Interviewer: The target is a META domain-containing protein from Aquimarina sp. RZ0: MKHLFLLFIAIVLFNNCNSTKAANSKNDEGSTQSEPEGTYLVTTLYGADVSELKVTMTFDNKNKTVSGYSGCNTYSCSYEQLEGGSVTFGIPNASKRMCLENTKVEKTFFKALSNSKKNSAKELGYIFKNTDDEPILDTKKIQ

The starting binder is a nanobody, numbered sequentially along its chain: QVQLQESGGGLVQAGGSLRLSCAASGNTDSDDFSGWYRQAPGKEREFVAAILGGTIIGYADSVKGRFTISRDNAKNTVYLQMNSLKPEDTAVYYCASDPLKYWGQGTQVTVSS

In silico complex, binder last:
């Protein structure tokens, strides 16, 4: 009778996976964020209007990448979005063009990506926030 | 580890001027961002002005033409010159860096009518 107890314990442990519970809870949230797809203009960076700097983000949900114009170079990085709107951006890879005036904009934008931990949908785009819900960058969809 | 200390707040009549200072100490690394934010009683903290290195990033619409942000790299200090002050400018003013990781304790600005 010792062998029956071992099999029963293994089956019970296998049945305690939490993934289905989390999925069901997310289906009812009106604030659950869809993942961004397509091209967005960065309109605000740490509260400052930067629309004229033409910083862009193109999200590719299939490849889990974001790419665009950083204010100086073209860039790409990985990103991942979890249920509930948590996000993580990878370290950007950028072209190496020298920009006399806009190198600091690129540095600030890449810092903003690293500080972005949550997204929220807004009517025309997405807002990215830190863990304290402070706005880090705002976007507007353009394609 | 960065410590930020604001100074220069106080009581001023409408139409007057104040100059706020934000002195940074500690490990002031290559992050050149500095921003001014303010919070009035019962309101959310709002953006006022930001500078990245020597380049002004922008101002809130409510303060454009009246406030000027500047930096003295030799003193590791960022300034906010506030002119033509209005009662609506009454708030606690905070400086921030890295960019929103380090905050000062705030300095009270009160503009009387």
């Amino acid at each position: 009778m010792k062998h029956l107890f071992l099999l029963f314990i293994a089956i019970v442990l296998f049945n305690n996976c939490n993934s289905t519970k989390a999925a069901n809870s997310k289906n009812d949230e009106g604030s659950t964020q869809s993942e961004p797809e397509g091209t967005y203009l960065v309109t605000t960076l740490y509260g400052a209007d930067v629309s004229e700097l033409k910083v862009t983000m193109t999200f590719d949900n299939k490849n889990k990448t974001v790419s665009g114009y950083s204010g100086c170079n073209t860039y790409s990085c990985s990103y991942e979005q979890l249920e509930g709107g948590s996000v993580t951006f990878g370290i950007p890879n950028a072209s190496k063009r020298m920009c006399l005036e806009n190198t600091k904009v690129e540095k600030t934008f890449f810092k903003a990506l690293s500080n972005s931990k949550k997204n929220s949908a807004k009517e025309l785009g997405y807002i990215f926030k830190n863990t304290d819900d402070e706005p880090i960058l705002d976007t507007k969809k353009i394609q | 580890q960065v410590q930020l200390q604001e100074s220069g707040g106080g009581l001023v009549q409408a139409g007057g001027s104040l100059r706020l200072s934000c002195a940074a100490s500690g490990n002031t690394d290559s992050d050149d961002f500095s921003g001014w934010y303010r919070q009035a009683p019962g309101k959310e903290r709002e953006f006022v002005a930001a500078i990245l290195g020597g380049t002004i990033i922008g101002y809130a619409d409510s303060v454009k033409g009246r406030f000027t942000i500047s930096r003295d790299n030799a003193k590791n200090t960022v300034y906010l010159q506030m002119n033509s002050l209005k009662p609506e400018d009454t708030a606690v003013y905070y400086c921030a860096s890295d960019p929103l990781k380090y905050w000062g304790q705030g300095t009270q600005v009160t503009v009387s009518s």

Where do they meet?

Designer: Along a lysine-rich target helix and a neighbouring loop. At the helix, the binder's Asp32 and Asp98 form salt bridges with Lys104 and Lys111, Ser30 makes a backbone hydrogen bond to Lys107, and Leu52 rests on Lys104 and Thr108. At the loop, the binder's Phe33, Pro99 and Leu100 surround Tyr46, Tyr37 hydrogen-bonds to its backbone, and Phe47 and Ile57 cover Ala48. All structures and binding changes here are computed predictions, not observations. Each candidate is compared with the template, the best design so far.

Interviewer: Does p.Ser30Asn + p.Phe33Leu hurt binding?

Designer: Yes, it is predicted to, and no reliable pose emerges. In CDR1, Ser30 bonds to the target's Lys107 and Phe33 lies against its Tyr46. Leucine may replace that ring contact poorly, though either change could be responsible.

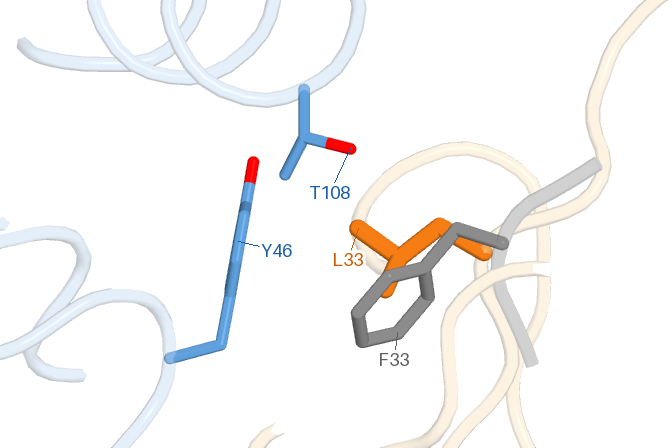
Position 33 in p.Phe33Leu beside target Tyr46 and Thr108, with the old side chain gray, the new one orange and target residues blue. In every panel, a dashed line is a polar contact in that particular model; only those that persist from model to model count as bonds in the text.

Interviewer: Is complex formation favoured or disfavoured by p.Asp32Ile + p.Asp98Ser?

Designer: Disfavoured in the model, with the placement uncertain. These CDR1 and CDR3 aspartates pair with the target's Lys104 and Lys111. Neither replacement is charged, so the binder presumably loses attraction to the positive helix.

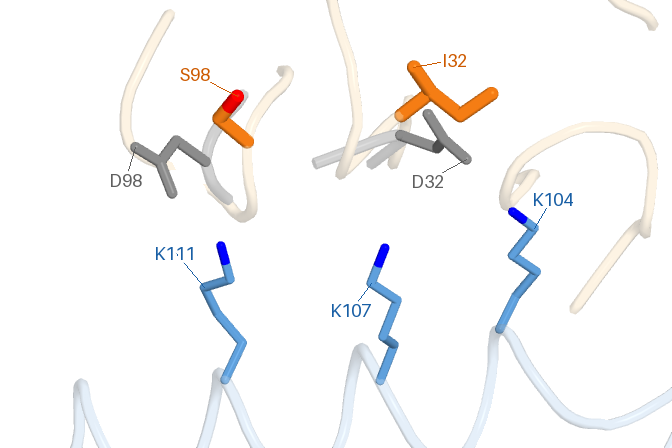
The changes p.Asp32Ile + p.Asp98Ser near target Lys104, Lys107 and Lys111.

Interviewer: Is p.Asp31Gly + p.Asp32Arg an improvement or a regression?

Designer: A predicted regression, again without a dependable pose. Binder Asp31 only grazes the target's Lys107 and Lys111, but arginine at 32 puts a positive charge where Lys104 had an acidic partner. Repulsion is plausible, as is a loop loosened by glycine.

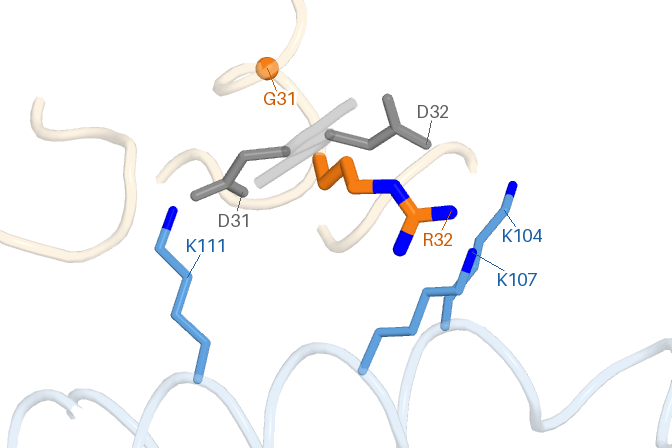
The changes p.Asp31Gly + p.Asp32Arg near target Lys104, Lys107 and Lys111.

Interviewer: If the template acquires p.Asp31Leu + p.Thr55Tyr, which way does binding move?

Designer: Upward, the model suggests, and this becomes the template. In CDR2, Thr55 had no stable contact, whereas tyrosine lies against the target's Lys104, whose long hydrocarbon stem suits a ring. Leu31 makes no lasting contact. Binder Leu100 gains the target's Glu134, while Ser30 loses its hydrogen bond. The tyrosine is a tempting explanation, but the changes come together.

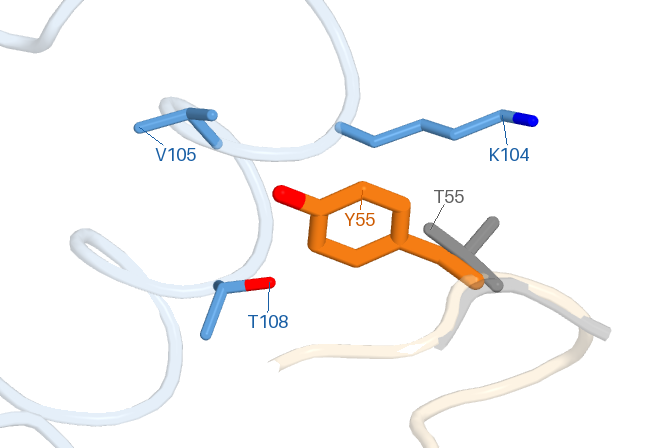
The change p.Thr55Tyr beside target Lys104, Val105 and Thr108.

Interviewer: Does p.Leu52Arg hurt binding?

Designer: Yes, badly, by prediction, and the binder finds no convincing position. Leu52 in CDR2 sits on the target's Thr108. A long, positive side chain probably fits poorly on this lysine-flanked patch.

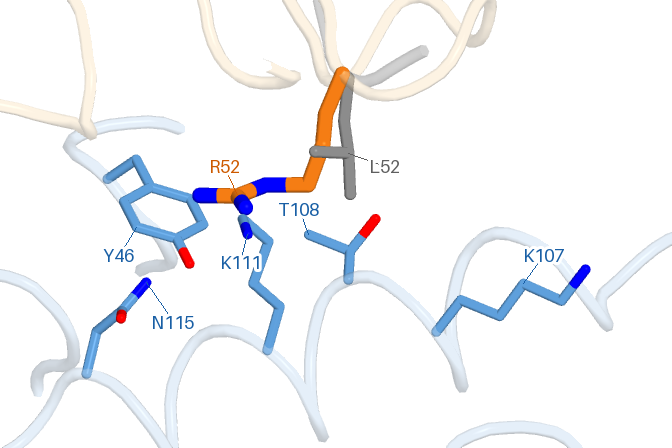
The change p.Leu52Arg overlaid near target Tyr46, Lys107, Thr108 and Lys111.

Interviewer: Is the complex favoured or disfavoured by p.Gly58Phe?

Designer: Disfavoured, the model says. Gly58 in CDR2 just brushes the target's Ala48. Phenylalanine reaches Ala48, Asp49, Val50 and Leu53, the binder shifts, and its Ile56 meets the target's Val105. Those added contacts don't explain the decline.

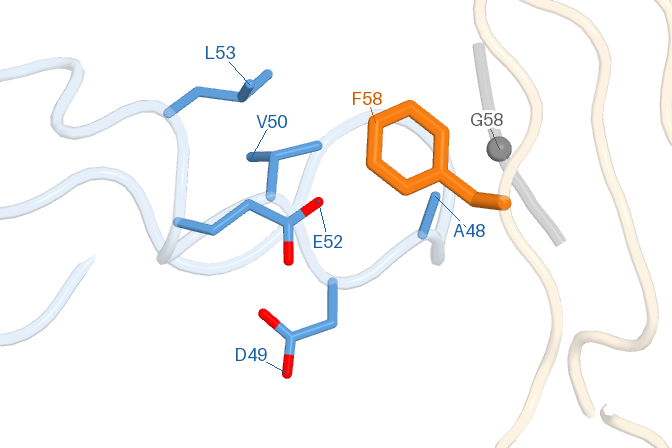
The change p.Gly58Phe among target Ala48, Asp49, Val50 and Leu53.

Interviewer: And p.Gly58Leu, improvement or regression?

Designer: A regression in predicted binding. Leucine turns glycine's faint touch on the target's Ala48 into real packing, and the pose moves again. Perhaps neither leucine nor phenylalanine repays the rearrangement in this template.

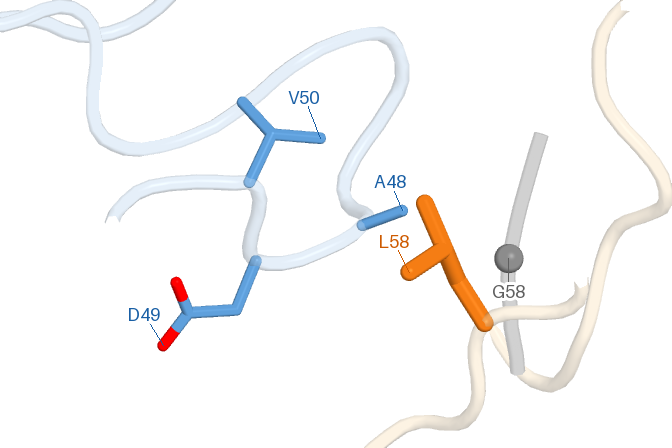
The change p.Gly58Leu beside target Ala48, Asp49 and Val50.

Interviewer: Suppose the template takes p.Leu100Arg + p.Lys101Asn. Where does binding go?

Designer: Sharply downward, most likely, with no trustworthy modelled pose. In CDR3, Leu100 leans on the target's Glu134, while Lys101 has no consistent partner. Arginine might seem a match for glutamate, but the spot may need compact hydrophobic packing instead. The asparagine could also contribute.

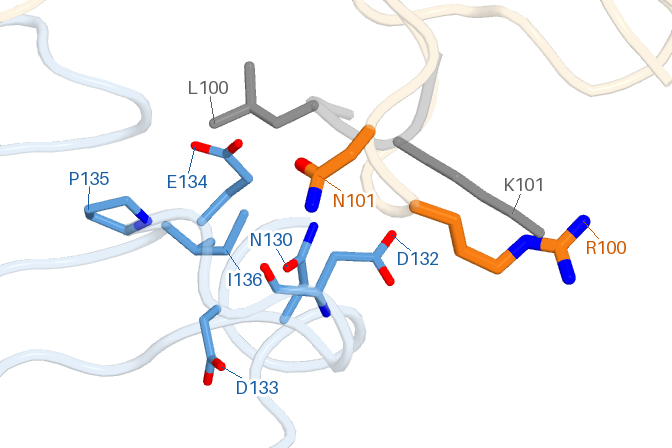
The changes p.Leu100Arg + p.Lys101Asn overlaid near target Glu134, Pro135 and Ile136.

Interviewer: Does p.Tyr55Phe + p.Leu100Trp harm binding?

Designer: Yes, the predicted loss is large and the arrangement unresolved. Binder position 55 keeps a ring for the target's Lys104 but loses its hydroxyl, while position 100, against the target's Glu134, grows considerably. Crowding by tryptophan is my guess, though it isn't isolated.

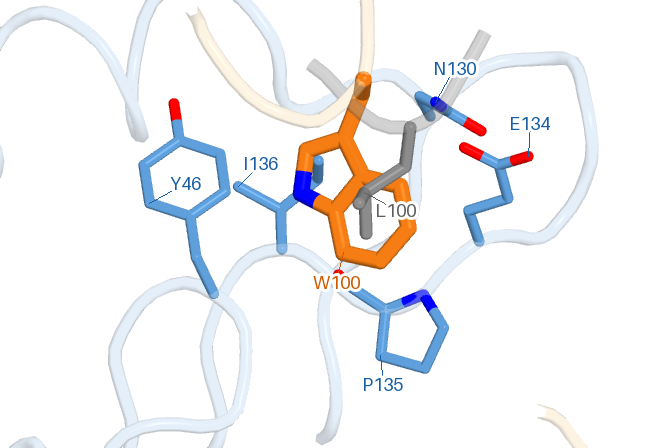
The change p.Leu100Trp near target Tyr46, Glu134, Pro135 and Ile136.

Interviewer: Does p.Ser34Thr + p.Tyr55Thr favour or disfavour the complex?

Designer: It is computed to disfavour it. Position 34 in CDR1 has no regular target contact either way. Threonine at 55 scarcely reaches the target's Lys104, where tyrosine packed, which suggests the ring is useful in this pose.

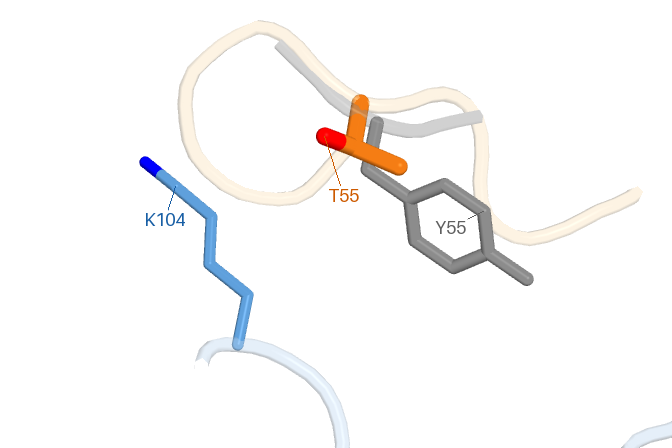
The change p.Tyr55Thr beside target Lys104.

Interviewer: Is p.Leu52Pro + p.Ile57Thr a step forward or back?

Designer: Back, according to the prediction. The binder shifts, its position 52 trades the target's Thr108 for Ala48, and Thr57 only skims Ala48, which isoleucine covered. Binder Asp32, Tyr55 and Ile56 gain contacts with the target's Thr108, Glu101 and Leu53, respectively. But framework Tyr37 loses its bond to the target's Tyr46, and framework Phe47 leaves Ala48. The gains apparently don't compensate.

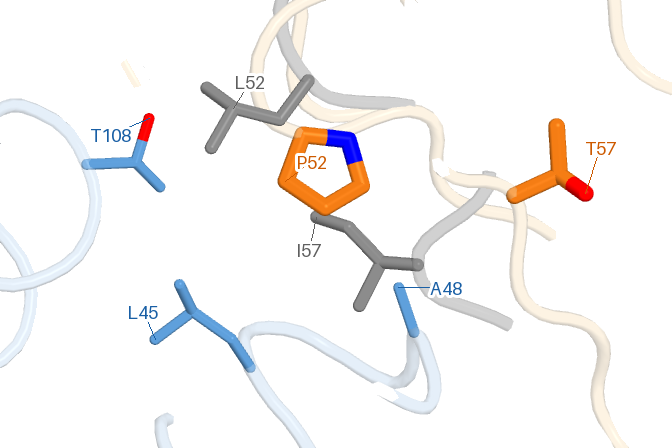
The changes p.Leu52Pro + p.Ile57Thr near target Leu45, Ala48 and Thr108.

Interviewer: With p.Pro99Met + p.Leu100Phe, which direction would binding take?

Designer: Steeply downward, the model expects, and it settles on no clear pose. Binder Pro99 packs against the target's Tyr46 and Lys111, and Leu100 against Glu134. This is another setback involving a bigger residue at 100, so crowding is plausible, but methionine's part is unknown.

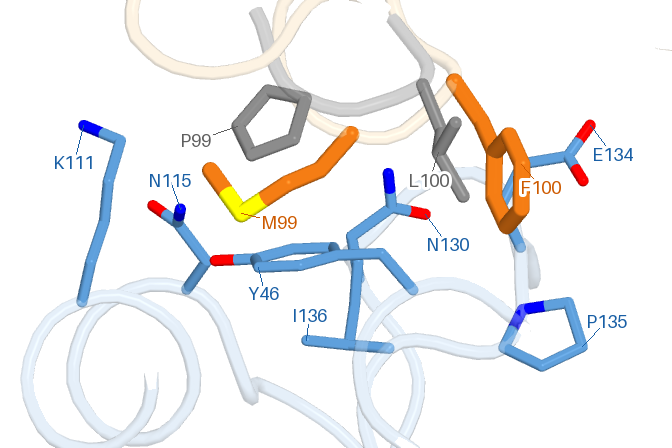
The changes p.Pro99Met + p.Leu100Phe overlaid near target Tyr46, Lys111, Glu134 and Ile136.

Interviewer: Does p.Gly53Phe + p.Tyr55Ser hurt binding?

Designer: No, it is predicted to help greatly, and becomes the template. Gly53 in CDR2 had no steady partner. Phenylalanine there covers the target's Lys104 and Val105, while Ser55 lets go of Lys104, so the ring's job seems to pass from 55 to 53. The pose shifts: binder Ala50 and Leu52 meet the target's Ala48, and Ile57 bonds backbone to backbone with its Asp49. Framework Tyr37 loses its hydrogen bond and Phe47 its Ala48 contact, so those losses can be tolerated.

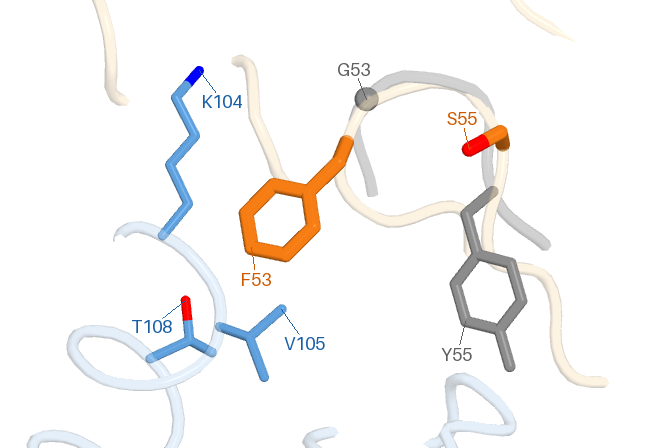
The changes p.Gly53Phe + p.Tyr55Ser beside target Lys104, Val105 and Thr108.

Interviewer: Is complex formation favoured or disfavoured by p.Phe53Tyr?

Designer: Neither. Predicted binding is about level, so phenylalanine stays. Tyrosine keeps the packing on the target's Lys104 and Val105 and adds hydrogen bonds to their backbone and to Thr108. Those may only repay the cost of taking the hydroxyl out of water.

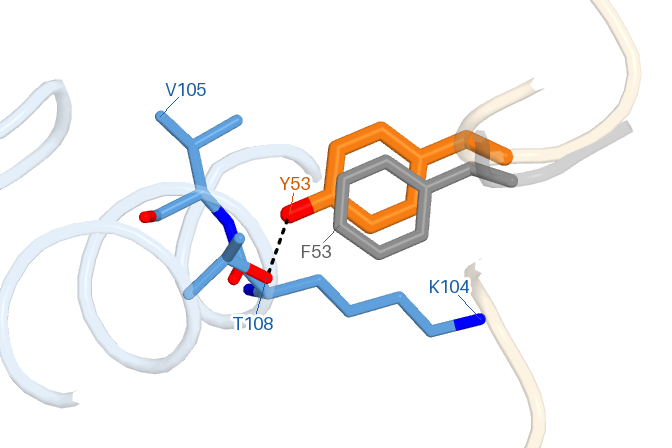
The change p.Phe53Tyr beside target Lys104, Val105 and Thr108.

Interviewer: Is p.Pro99Phe an improvement or a regression?

Designer: A modelled improvement, and it is carried forward. Phenylalanine keeps proline's contacts with the target's Tyr46 and Lys111 and extends to Thr108, probably filling the space between loop and helix better. Binder Ala50 also gains the target's Gly47. Binder Asp98 loses its salt bridge to Lys111, so that pairing appears dispensable here.

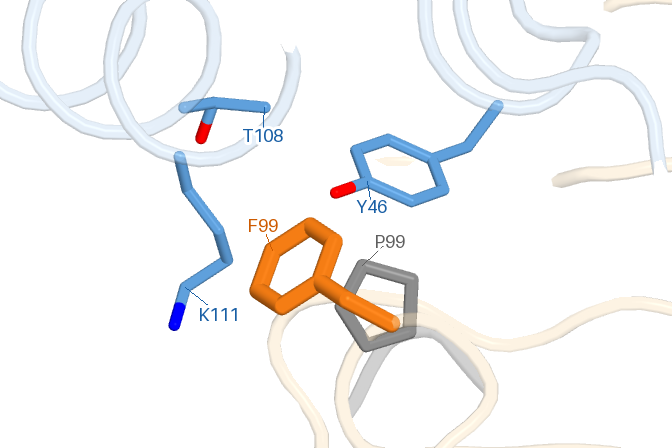
The change p.Pro99Phe among target Tyr46, Thr108 and Lys111.

Interviewer: If the template gains p.Ile57His + p.Gly58Trp, where does binding move?

Designer: Upward in the prediction, giving a new template. His57 gives up isoleucine's backbone bond to the target's Asp49 and holds no steady contact. Where glycine merely skirted the loop, Trp58 packs against the target's Leu45, Ala48, Val50 and Thr108. The binder moves, restoring its Tyr37 bond and Phe47 packing, and its Phe53 reaches the target's Lys107. Its Asp32 salt bridge goes, as do Ala50's contact with Gly47 and Leu52's with Ala48. Tryptophan may bridge loop and helix in a way phenylalanine and leucine didn't, but the template and position 57 differ too.

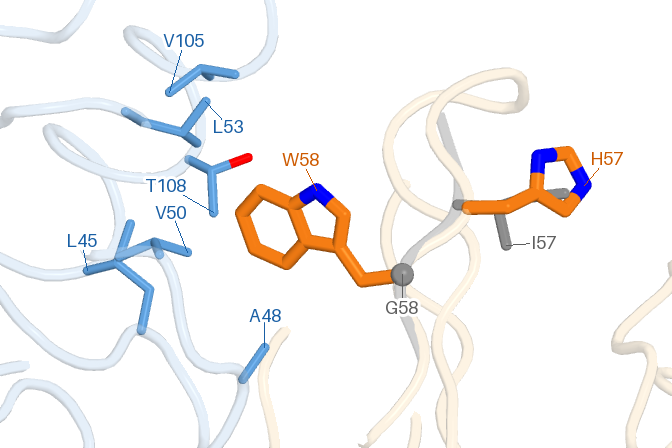
The changes p.Ile57His + p.Gly58Trp near target Leu45, Ala48, Val50 and Thr108.

Interviewer: Does p.Leu100Ile hurt binding?

Designer: No, predicted binding is essentially unchanged, and leucine stays. Binder Leu100 now rests on the target's Tyr46. Isoleucine keeps that contact and adds Ile136, but with the same size and similar greasiness, it seems interchangeable.

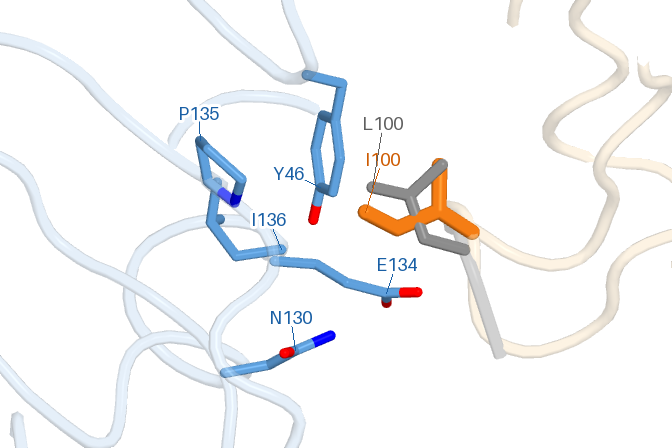
The change p.Leu100Ile near target Tyr46, Glu134 and Ile136.

Interviewer: Which design is best overall?

Designer: The one carrying p.Asp31Leu + p.Gly53Phe + p.Thr55Ser + p.Ile57His + p.Gly58Trp + p.Pro99Phe. It is predicted to bind far better than the start, with a confidently modelled interface: QVQLQESGGGLVQAGGSLRLSCAASGNTDSLDFSGWYRQAPGKEREFVAAILFGSIHWYADSVKGRFTISRDNAKNTVYLQMNSLKPEDTAVYYCASDFLKYWGQGTQVTVSS

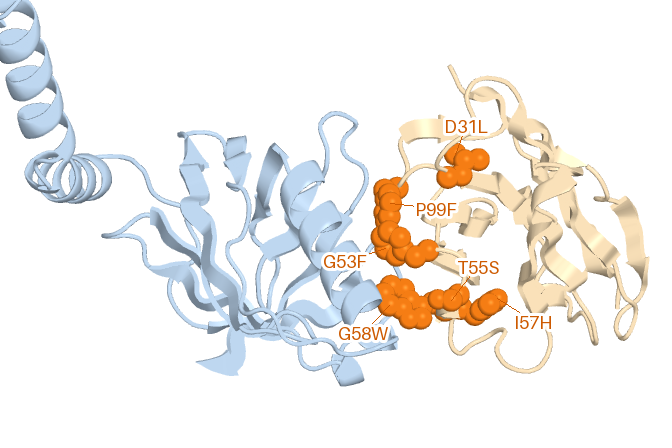
The whole final complex, with the target pale blue, the binder pale orange and side chains that differ from the start as orange spheres.

Interviewer: What does this target want from a binder?

Designer: The predictions favour aromatic and hydrophobic packing across its helix and loop. On the binder, that means a ring at 53 against Lys104, Lys107 and Thr108, phenylalanine at 99 against Tyr46 and Lys111, and, alongside His57, tryptophan at 58 against Leu45, Ala48, Val50 and Thr108. Binder Leu52 covers Thr108, while Phe33 and a leucine or isoleucine at 100 flank Tyr46.

In the final model, binder Ser55 hydrogen-bonds to the target's Lys104 and Ile56 packs against it. The framework contributes too: Tyr37 and Phe47 hold the target's Tyr46 loop, while Arg45 forms a salt bridge and Trp103 a hydrogen bond with its Glu134.

The predictions argue against arginine at binder position 52 and, less certainly because the changes were paired, against arginine at 32 or anything bulkier than leucine at 100. Removing both starting salt bridges together fares poorly, yet they drop out as packing grows. Extra contacts alone are no guarantee of better predicted binding.